# A minibinder against a barstar domain protein from Actinomadura

## The starting design and how it sits

The starting design is a helical minibinder of 94 residues, set against a largely helical face of a barstar (barnase inhibitor) domain-containing protein from Actinomadura. Every structure here, and every gain, loss or lack of change, is a computational estimate rather than a measurement.

Target sequence: MTSLPPWLTVTSDPAPAVVDGHACRTRAAFFREAARALKFPAHFGQNWDAFLDCLRDLDRPALIVVHADELLADEDPRQLAILFEILSEEELPTTLTASPGKLPTLHARLTAVLH

Starting binder sequence: SEEEGLSEEARELLAHLRRAREAMQEGDYDRAERLVRELAGEFPEEAAAMLEIIEAARRDPDNLEGYIVKFRFVRNRLLKSPRGREIMRGVRRQ

Predicted complex (target, then binder):
């Protein structure tokens, strides 16, 4: 087999976990959806310290958030800041998507929590 | 319970770090600072970073969970430092 066409990627990496910001507007909802998508064990403690523990046990995890403008949008902005600090320190590959009309909202939220 | 494979020094270091985190979680920032200062001899940079985190938590307790996460990242850096790795592996110096 020669080179692959540019539209096709073959990898041994696990597929990214996908969560929907529509379903993750609160902290509790985010922990539930993340645990499902990332396949956390049933004893996951539903707090940020436990979230970090579970992430560190995964093999090359990656995350995609759709409707990311809504992620933790019903929480104090410090909750989103905690999430991003964890993702940054763990260097967890993360892709945030939102409709074009929501991109200004998403960028404003990112600017507020990324400093 | 028994912690096989860990030296007395490694168990003492882990217990010390746990007590400092627990003091922060309880809002006992003075005790957390005292415990962290005991690490400054062998881990001066990490102890300084931990003290800054404890002071930030004192001034902004509504975000304590965020400061606990930051503290944990410094703890991990401490355990991965050359001296921390020596202690955790139980390697005796020649």
């Amino acid at each position: 087999m020669t080179s692959l066409p540019p539209w096709l990627t073959v990898t041994s990496d696990p597929a990214p976990a996908v969560v929907d910001g529509h379903a993750c507007r609160t902290r509790a909802a985010f922990f539930r959806e993340a645990a499902r998508a990332l396949k956390f064990p049933a004893h996951f403690g539903q707090n940020w310290d436990a979230f970090l523990d579970c992430l560190r046990d995964l093999d090359r995890p990656a995350l995609i958030v759709v409707h990311a403008d809504e992620l933790l949008a019903d929480e104090d902005p410090r909750q989103l800041a905690i999430l991003f600090e964890i993702l940054s320190e763990e260097e967890l590959p993360t892709t945030l998507t939102a409709s074009p009309g929501k991109l200004p909202t998403l960028h404003a939220r990112l600017t507020a929590v990324l400093h | 319970s028994e912690e096989e494979g860990l030296s007395e020094e490694a168990r003492e270091l882990l217990a010390h770090l746990r007590r400092a985190r627990e003091a922060m979680q309880e809002g006992d920032y003075d005790r957390a600072e005292r415990l962290v200062r005991e690490l400054a001899g062998e881990f001066p940079e990490e102890a300084a970073a931990m003290l800054e985190i404890i002071e930030a938590a004192r001034r902004d307790p509504d975000n304590l969970e965020g400061y606990i996460v930051k503290f944990r990242f410094v703890r991990n850096r401490l355990l991965k430092s050359p001296r921390g790795r020596e202690i955790m592996r139980g390697v005796r110096r020649q």

The binder makes most of its contacts through helix 4. Its V69 rests against target I86, and its F73 lies across target L52, E85, I86 and E89. Binder E65 forms a salt bridge with target R27 and meets both the side chain and backbone of W48, while binder K70 pairs with target E85. Binder R72 pairs with target D49 and D53, hydrogen-bonds to the D49 backbone and touches L52, but also sits near the like-charged R56. In the loop before helix 4, binder D60 and N63 meet target R78.

All substitutions are in the binder. Each trial is made from, and compared with, the baseline, meaning the best design up to that point.

## The R78 edge and the hydrophobic patch

Trial 1 combines D60E and K70A and is predicted to weaken binding. In the baseline, these positions form salt bridges with target R78 and E85, respectively. Glutamate keeps the charge at 60 but lengthens its reach, and alanine removes the charge at 70. The variant has no reliable placement on the target, and either change could be responsible.

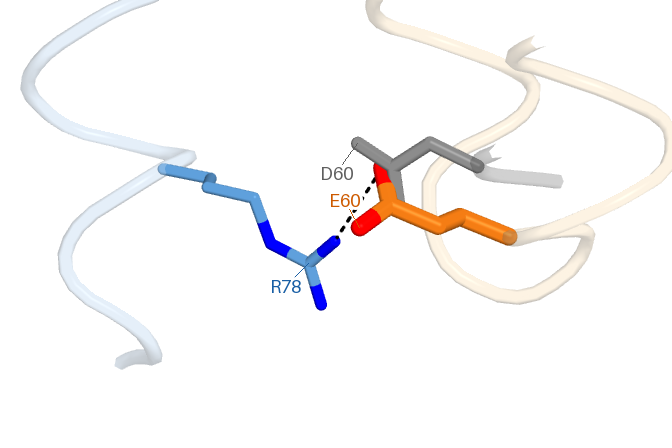
D60E beside target R78, with the old side chain in gray, the new one in orange and target residues in blue. In every panel, a dashed line is a polar contact in that particular model; the discussion ignores those that don't recur across predictions.

In trial 2, N63D and V69M together are predicted to be harmless. Aspartate keeps the contact with target R78 and adds a salt bridge, while the longer methionine reaches W48 and D49 as well as I86. These extra contacts bring no clear benefit, so neither substitution is kept.

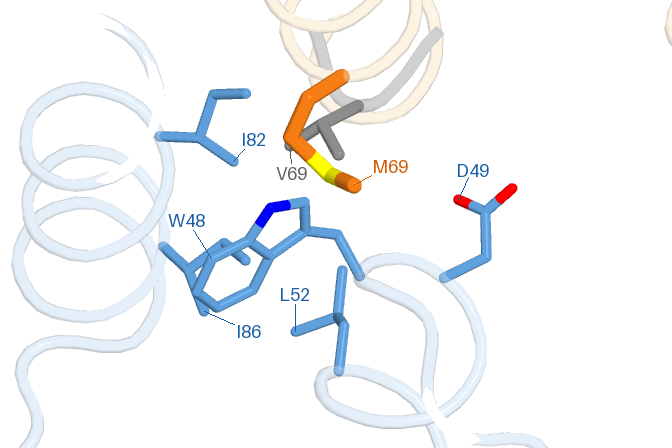
V69M among target W48, D49, L52, I82 and I86.

Trial 3, with D60E, V69A and N76L, gives a large predicted loss. Alanine trims the side chain that met target I86, the R78 partner is lengthened again, and leucine replaces a polar residue that only grazed R56. Reduced hydrophobic contact is a plausible cause, but the variant cannot be positioned with confidence and no substitution is isolated.

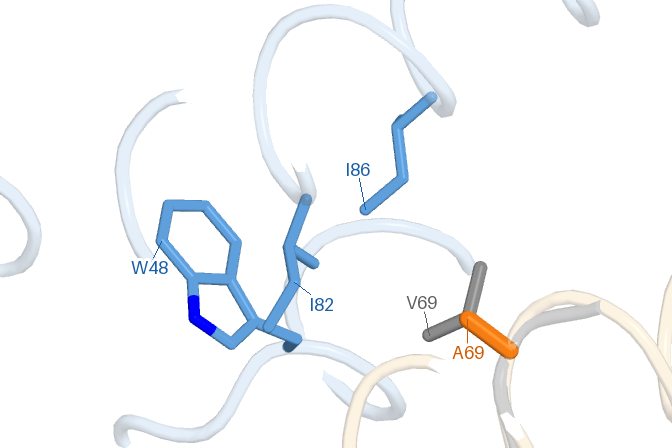
V69A laid onto the baseline pose, with target W48, I82 and I86.

Trial 4 makes F73N alone, which is predicted to be harmful. The phenyl ring covered target L52 and I86 and lay along E85 and E89; with asparagine, no dependable binding arrangement emerges. A small polar amide is probably a poor match for this partly greasy surface.

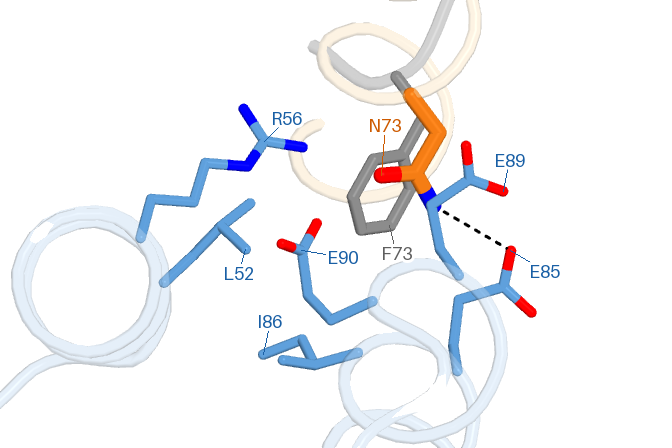
F73N with target L52, R56, E85, I86, E89 and E90.

## Helix 4 and the rim of the interface

R59A, in trial 5, leaves predicted binding about the same. Neither arginine nor alanine at this helix 3 position makes a lasting contact with the target, which fits the lack of effect. The baseline keeps R59.

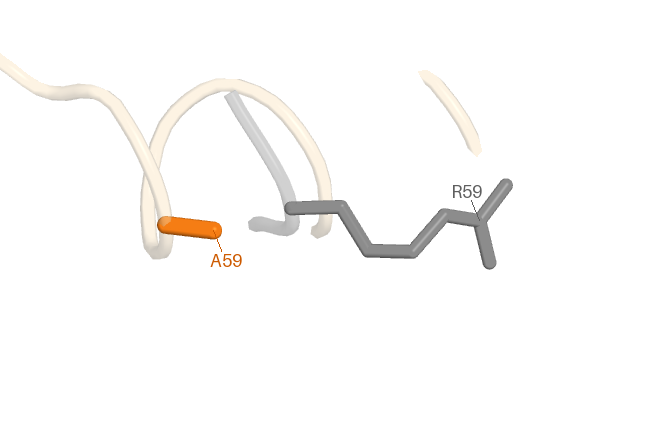
R59A, with no target residue near enough to be drawn.

Trial 6 pairs D60N with N76Y, for a predicted loss. Asparagine lacks the charge behind the salt bridge to target R78, and tyrosine puts a bulky ring where the old side chain just brushed R56. Lost attraction or crowding could explain it, but the modelled complex is too uncertain to tell.

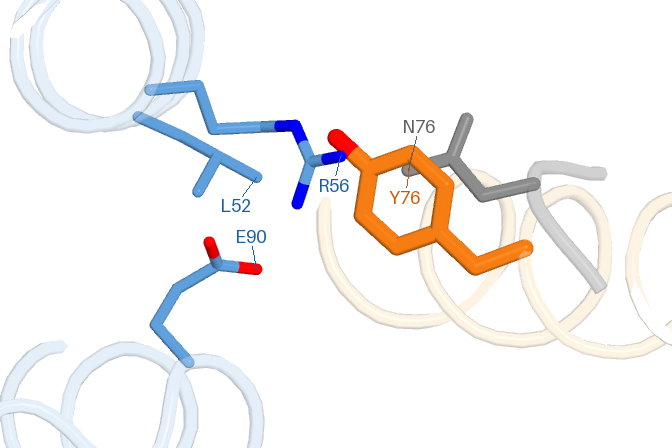
N76Y near target L52, R56 and E90.

V69G, K70Q and N76T make up trial 7 and are predicted to weaken binding greatly. Glycine removes the side chain that met target I86 and tends to destabilize helices. Glutamine gives up the charge pairing with E85, and threonine adds a branched side chain near R56. The variant finds no convincing position, and the blame cannot be divided.

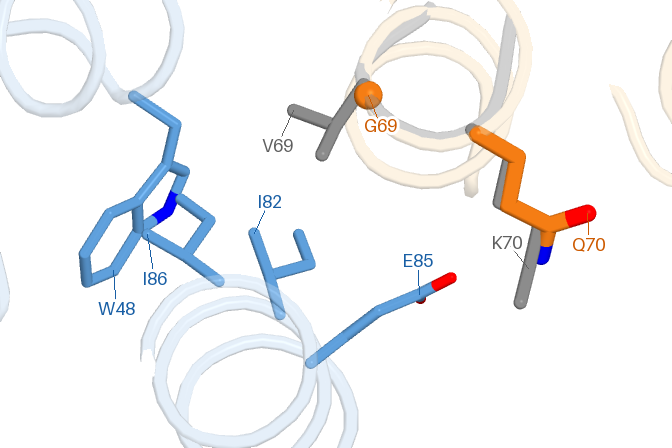
V69G and K70Q laid onto the baseline pose, with target W48, I82, E85 and I86.

Trial 8 tests K80I, which is predicted to be harmless. This helix 4 position has no persistent target contact with either side chain, so exchanging a charge for a hydrophobic group appears to matter little. It is not carried forward.

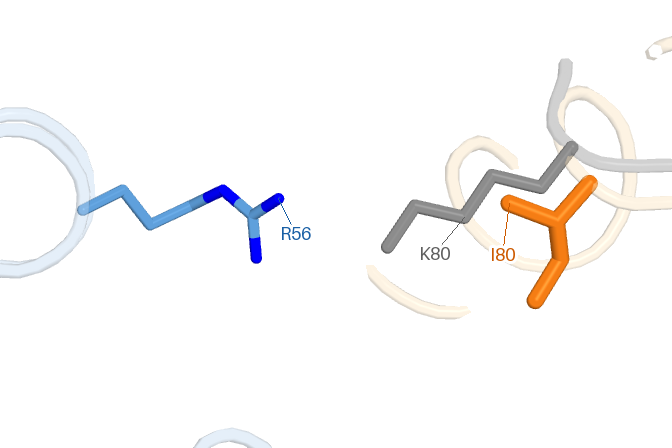
K80I and target R56.

For trial 9, G5E and I68V, the prediction is again little change. Loop position 5 stays clear of the target, and valine at 68 makes only a faint contact with D49, where isoleucine had no consistent one. The starting design remains the baseline.

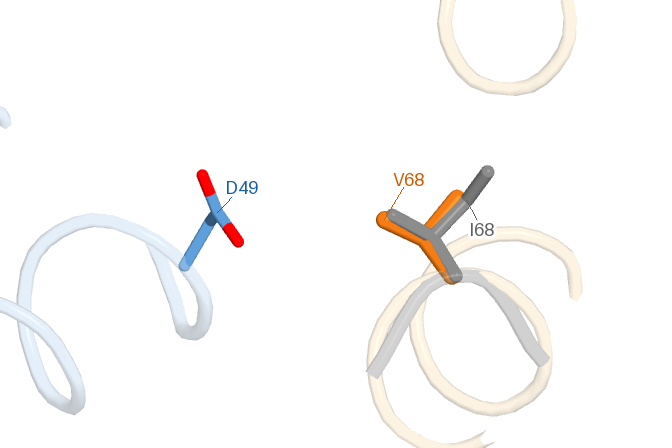
I68V next to target D49.

## The acidic patch at D49 and its surroundings

Trial 10 brings together Q25R, F73A and R75Q and is predicted to strengthen binding. Binder position 25, in helix 1, previously had no regular contact, but arginine there forms a salt bridge with target D49. Alanine at 73 keeps only the E89 contact, giving up L52, E85 and I86, while binder V69 picks up E85. Position 75 stays out of the interface.

The new salt bridge is the likeliest source of the gain, although it is not tested alone. Position 73 evidently can be small in this context, so polarity may have been part of the trouble with asparagine. All three substitutions enter the baseline.

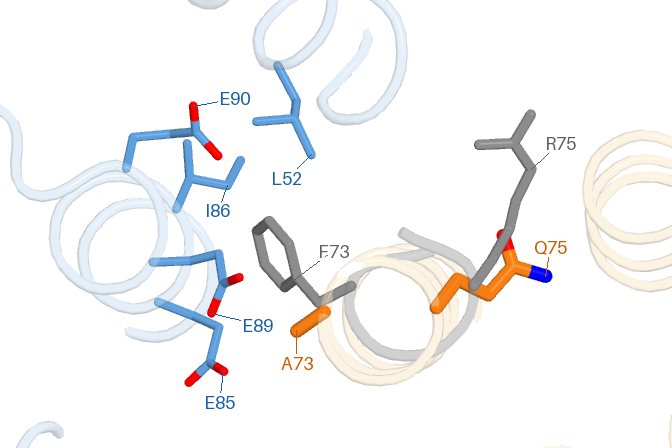
F73A and R75Q, with target L52, E85, I86, E89 and E90.

In trial 11, D60Y, E65L and N76Y are predicted to be very harmful. The first two remove the acids that paired with target R78 and R27, and E65 also met the side chain and backbone of W48. The third adds bulk at a position lightly touching R56 and E89. No trustworthy complex results, plausibly because those charge pairs help orient the binder.

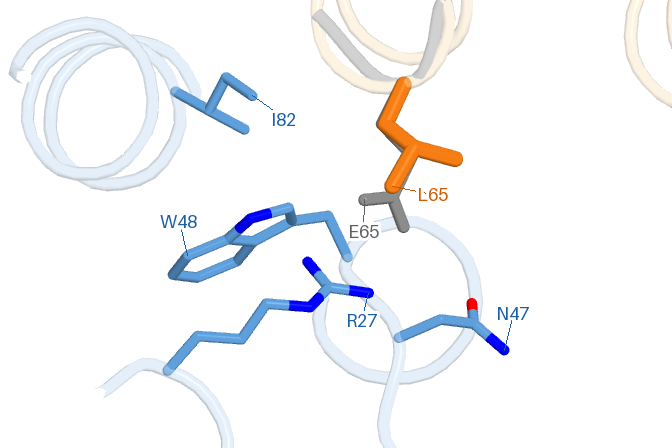
E65L laid onto the baseline pose, with target R27, N47, W48 and I82.

A large predicted loss follows from N63D, G66A and I68F in trial 12. The original residues lay against target R78, skimmed I82 and skimmed D49, respectively. Because N63D was tolerated in trial 2, suspicion falls on the added bulk at 66 or 68. The binder's placement is too uncertain to confirm a clash.

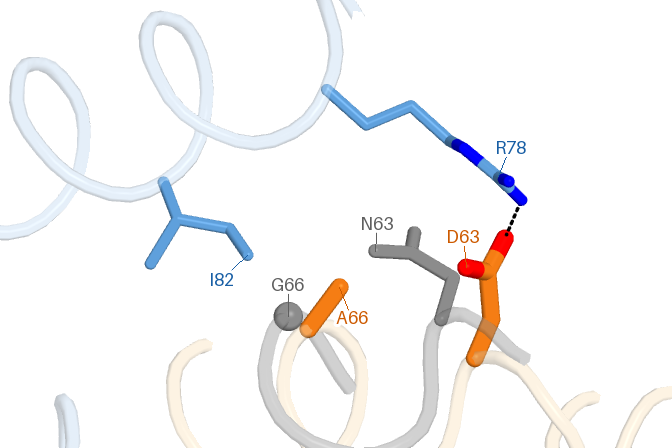
N63D and G66A near target R78 and I82.

Trial 13, with N63S, I68F and R72I, is predicted to weaken binding sharply. Serine shortens the side chain against target R78, and the phenyl ring again goes in beside D49. Isoleucine cannot make the salt bridges to D49 and D53 or the backbone hydrogen bond that R72 made. Bulky nonpolar groups may suit this acidic patch poorly, though there is no credible model of the complex to check.

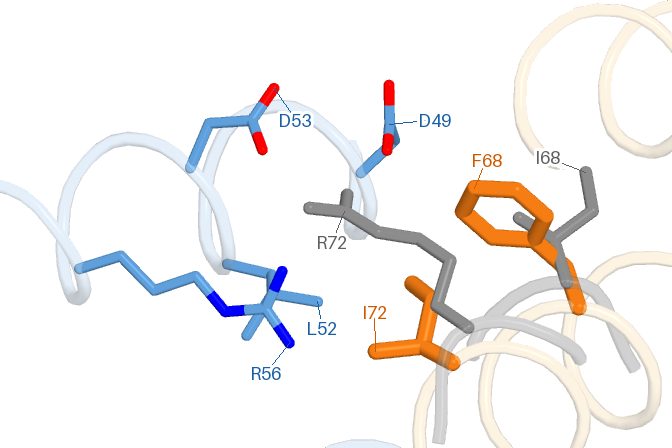
R72I and I68F with target D49, L52, D53 and R56.

Trial 14 combines I68V and R72A, giving a predicted gain. Valine now sits firmly against target D49, while alanine only brushes D49 and L52. The salt bridges and hydrogen bond of R72 are gone, as is its closeness to target R56, and binder R21 from helix 1 takes over the pairing with D49 and D53. Binder E65 trades its hydrogen bond to the W48 backbone for one to Q79, and V69 loses contact with E85.

A small residue at 72 may let R21 reach the acids while relieving repulsion from R56, whereas the isoleucine of trial 13 may have been too bulky. I68V made little difference in trial 9, which points toward R72A, but that was on a different baseline. Both substitutions are kept.

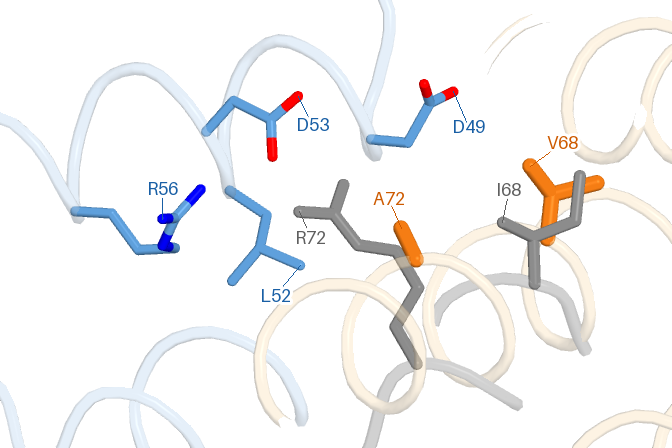
R72A and I68V with target D49, L52, D53 and R56.

## Helix 4 against W48 and L52

E65Y, the only substitution in trial 15, is predicted to be very harmful. Glutamate paired with target R27, lay against W48 and hydrogen-bonded to Q79; with tyrosine, the binder has no well-defined position. Together with the leucine of trial 11, this suggests that the site needs a negative charge, and that a nonpolar or aromatic neighbor for W48 is no replacement.

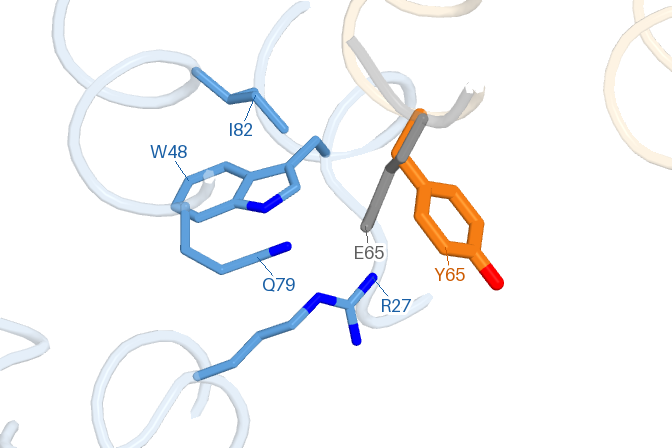
E65Y laid onto the baseline pose, with target R27, W48, Q79 and I82.

Trial 16 makes A73F and is predicted to strengthen binding greatly. Alanine reached only target E89, whereas the restored ring also covers L52, E85 and I86. Binder K70 loses its close packing with E85 but keeps the salt bridge. Burying the nonpolar patch probably explains the gain, and suggests that trial 10 improved in spite of F73A. The substitution is kept.

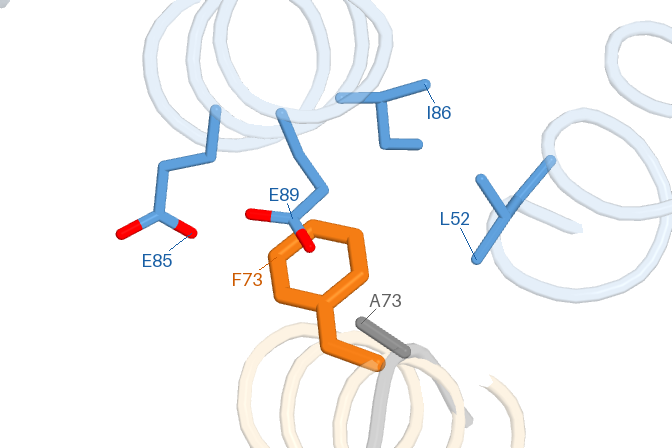
A73F against target L52, E85, I86 and E89.

## The resulting complex

The design from trial 16 is the best overall. It differs from the start by Q25R, I68V, R72A and R75Q, has a confidently modelled interface and is predicted to bind far better.

Final binder sequence: SEEEGLSEEARELLAHLRRAREAMREGDYDRAERLVRELAGEFPEEAAAMLEIIEAARRDPDNLEGYVVKFAFVQNRLLKSPRGREIMRGVRRQ

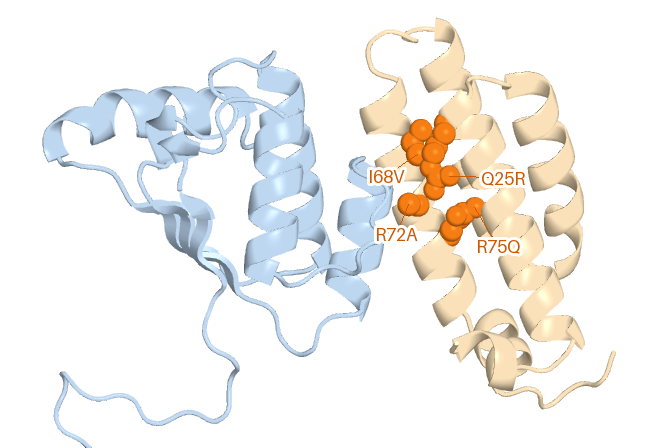
The whole final complex, with the target in pale blue, the binder in pale orange and the side chains that differ from the start as orange spheres.

## What this target wants from a binder

The predictions favor a large hydrophobic ring at binder position 73, over target L52 and I86, and an acid at 65, facing R27 beside W48. Single substitutions support both. At 69 they favor a medium-sized nonpolar side chain, valine or methionine, against the patch around I86.

Target D49 and D53 are best served in these models by arginines from helix 1, with binder R21 reaching both and R25 reaching D49. Small side chains at 68 and 72 go with that arrangement. Binder K70 complements target E85, and asparagine or aspartate at 63 suits R78.

The predictions argue against asparagine at 73 and against losing the acid at 65. More tentatively, since these changes only came in combination, they disfavor added bulk at 66 or 68, isoleucine at 72, a trimmed side chain at 69, and replacing D60, K70 or N76. D60 is not among the final contacts, so its role is uncertain. Changes at 5, 59 and 80, which made no lasting target contact when tested, offer little predicted benefit.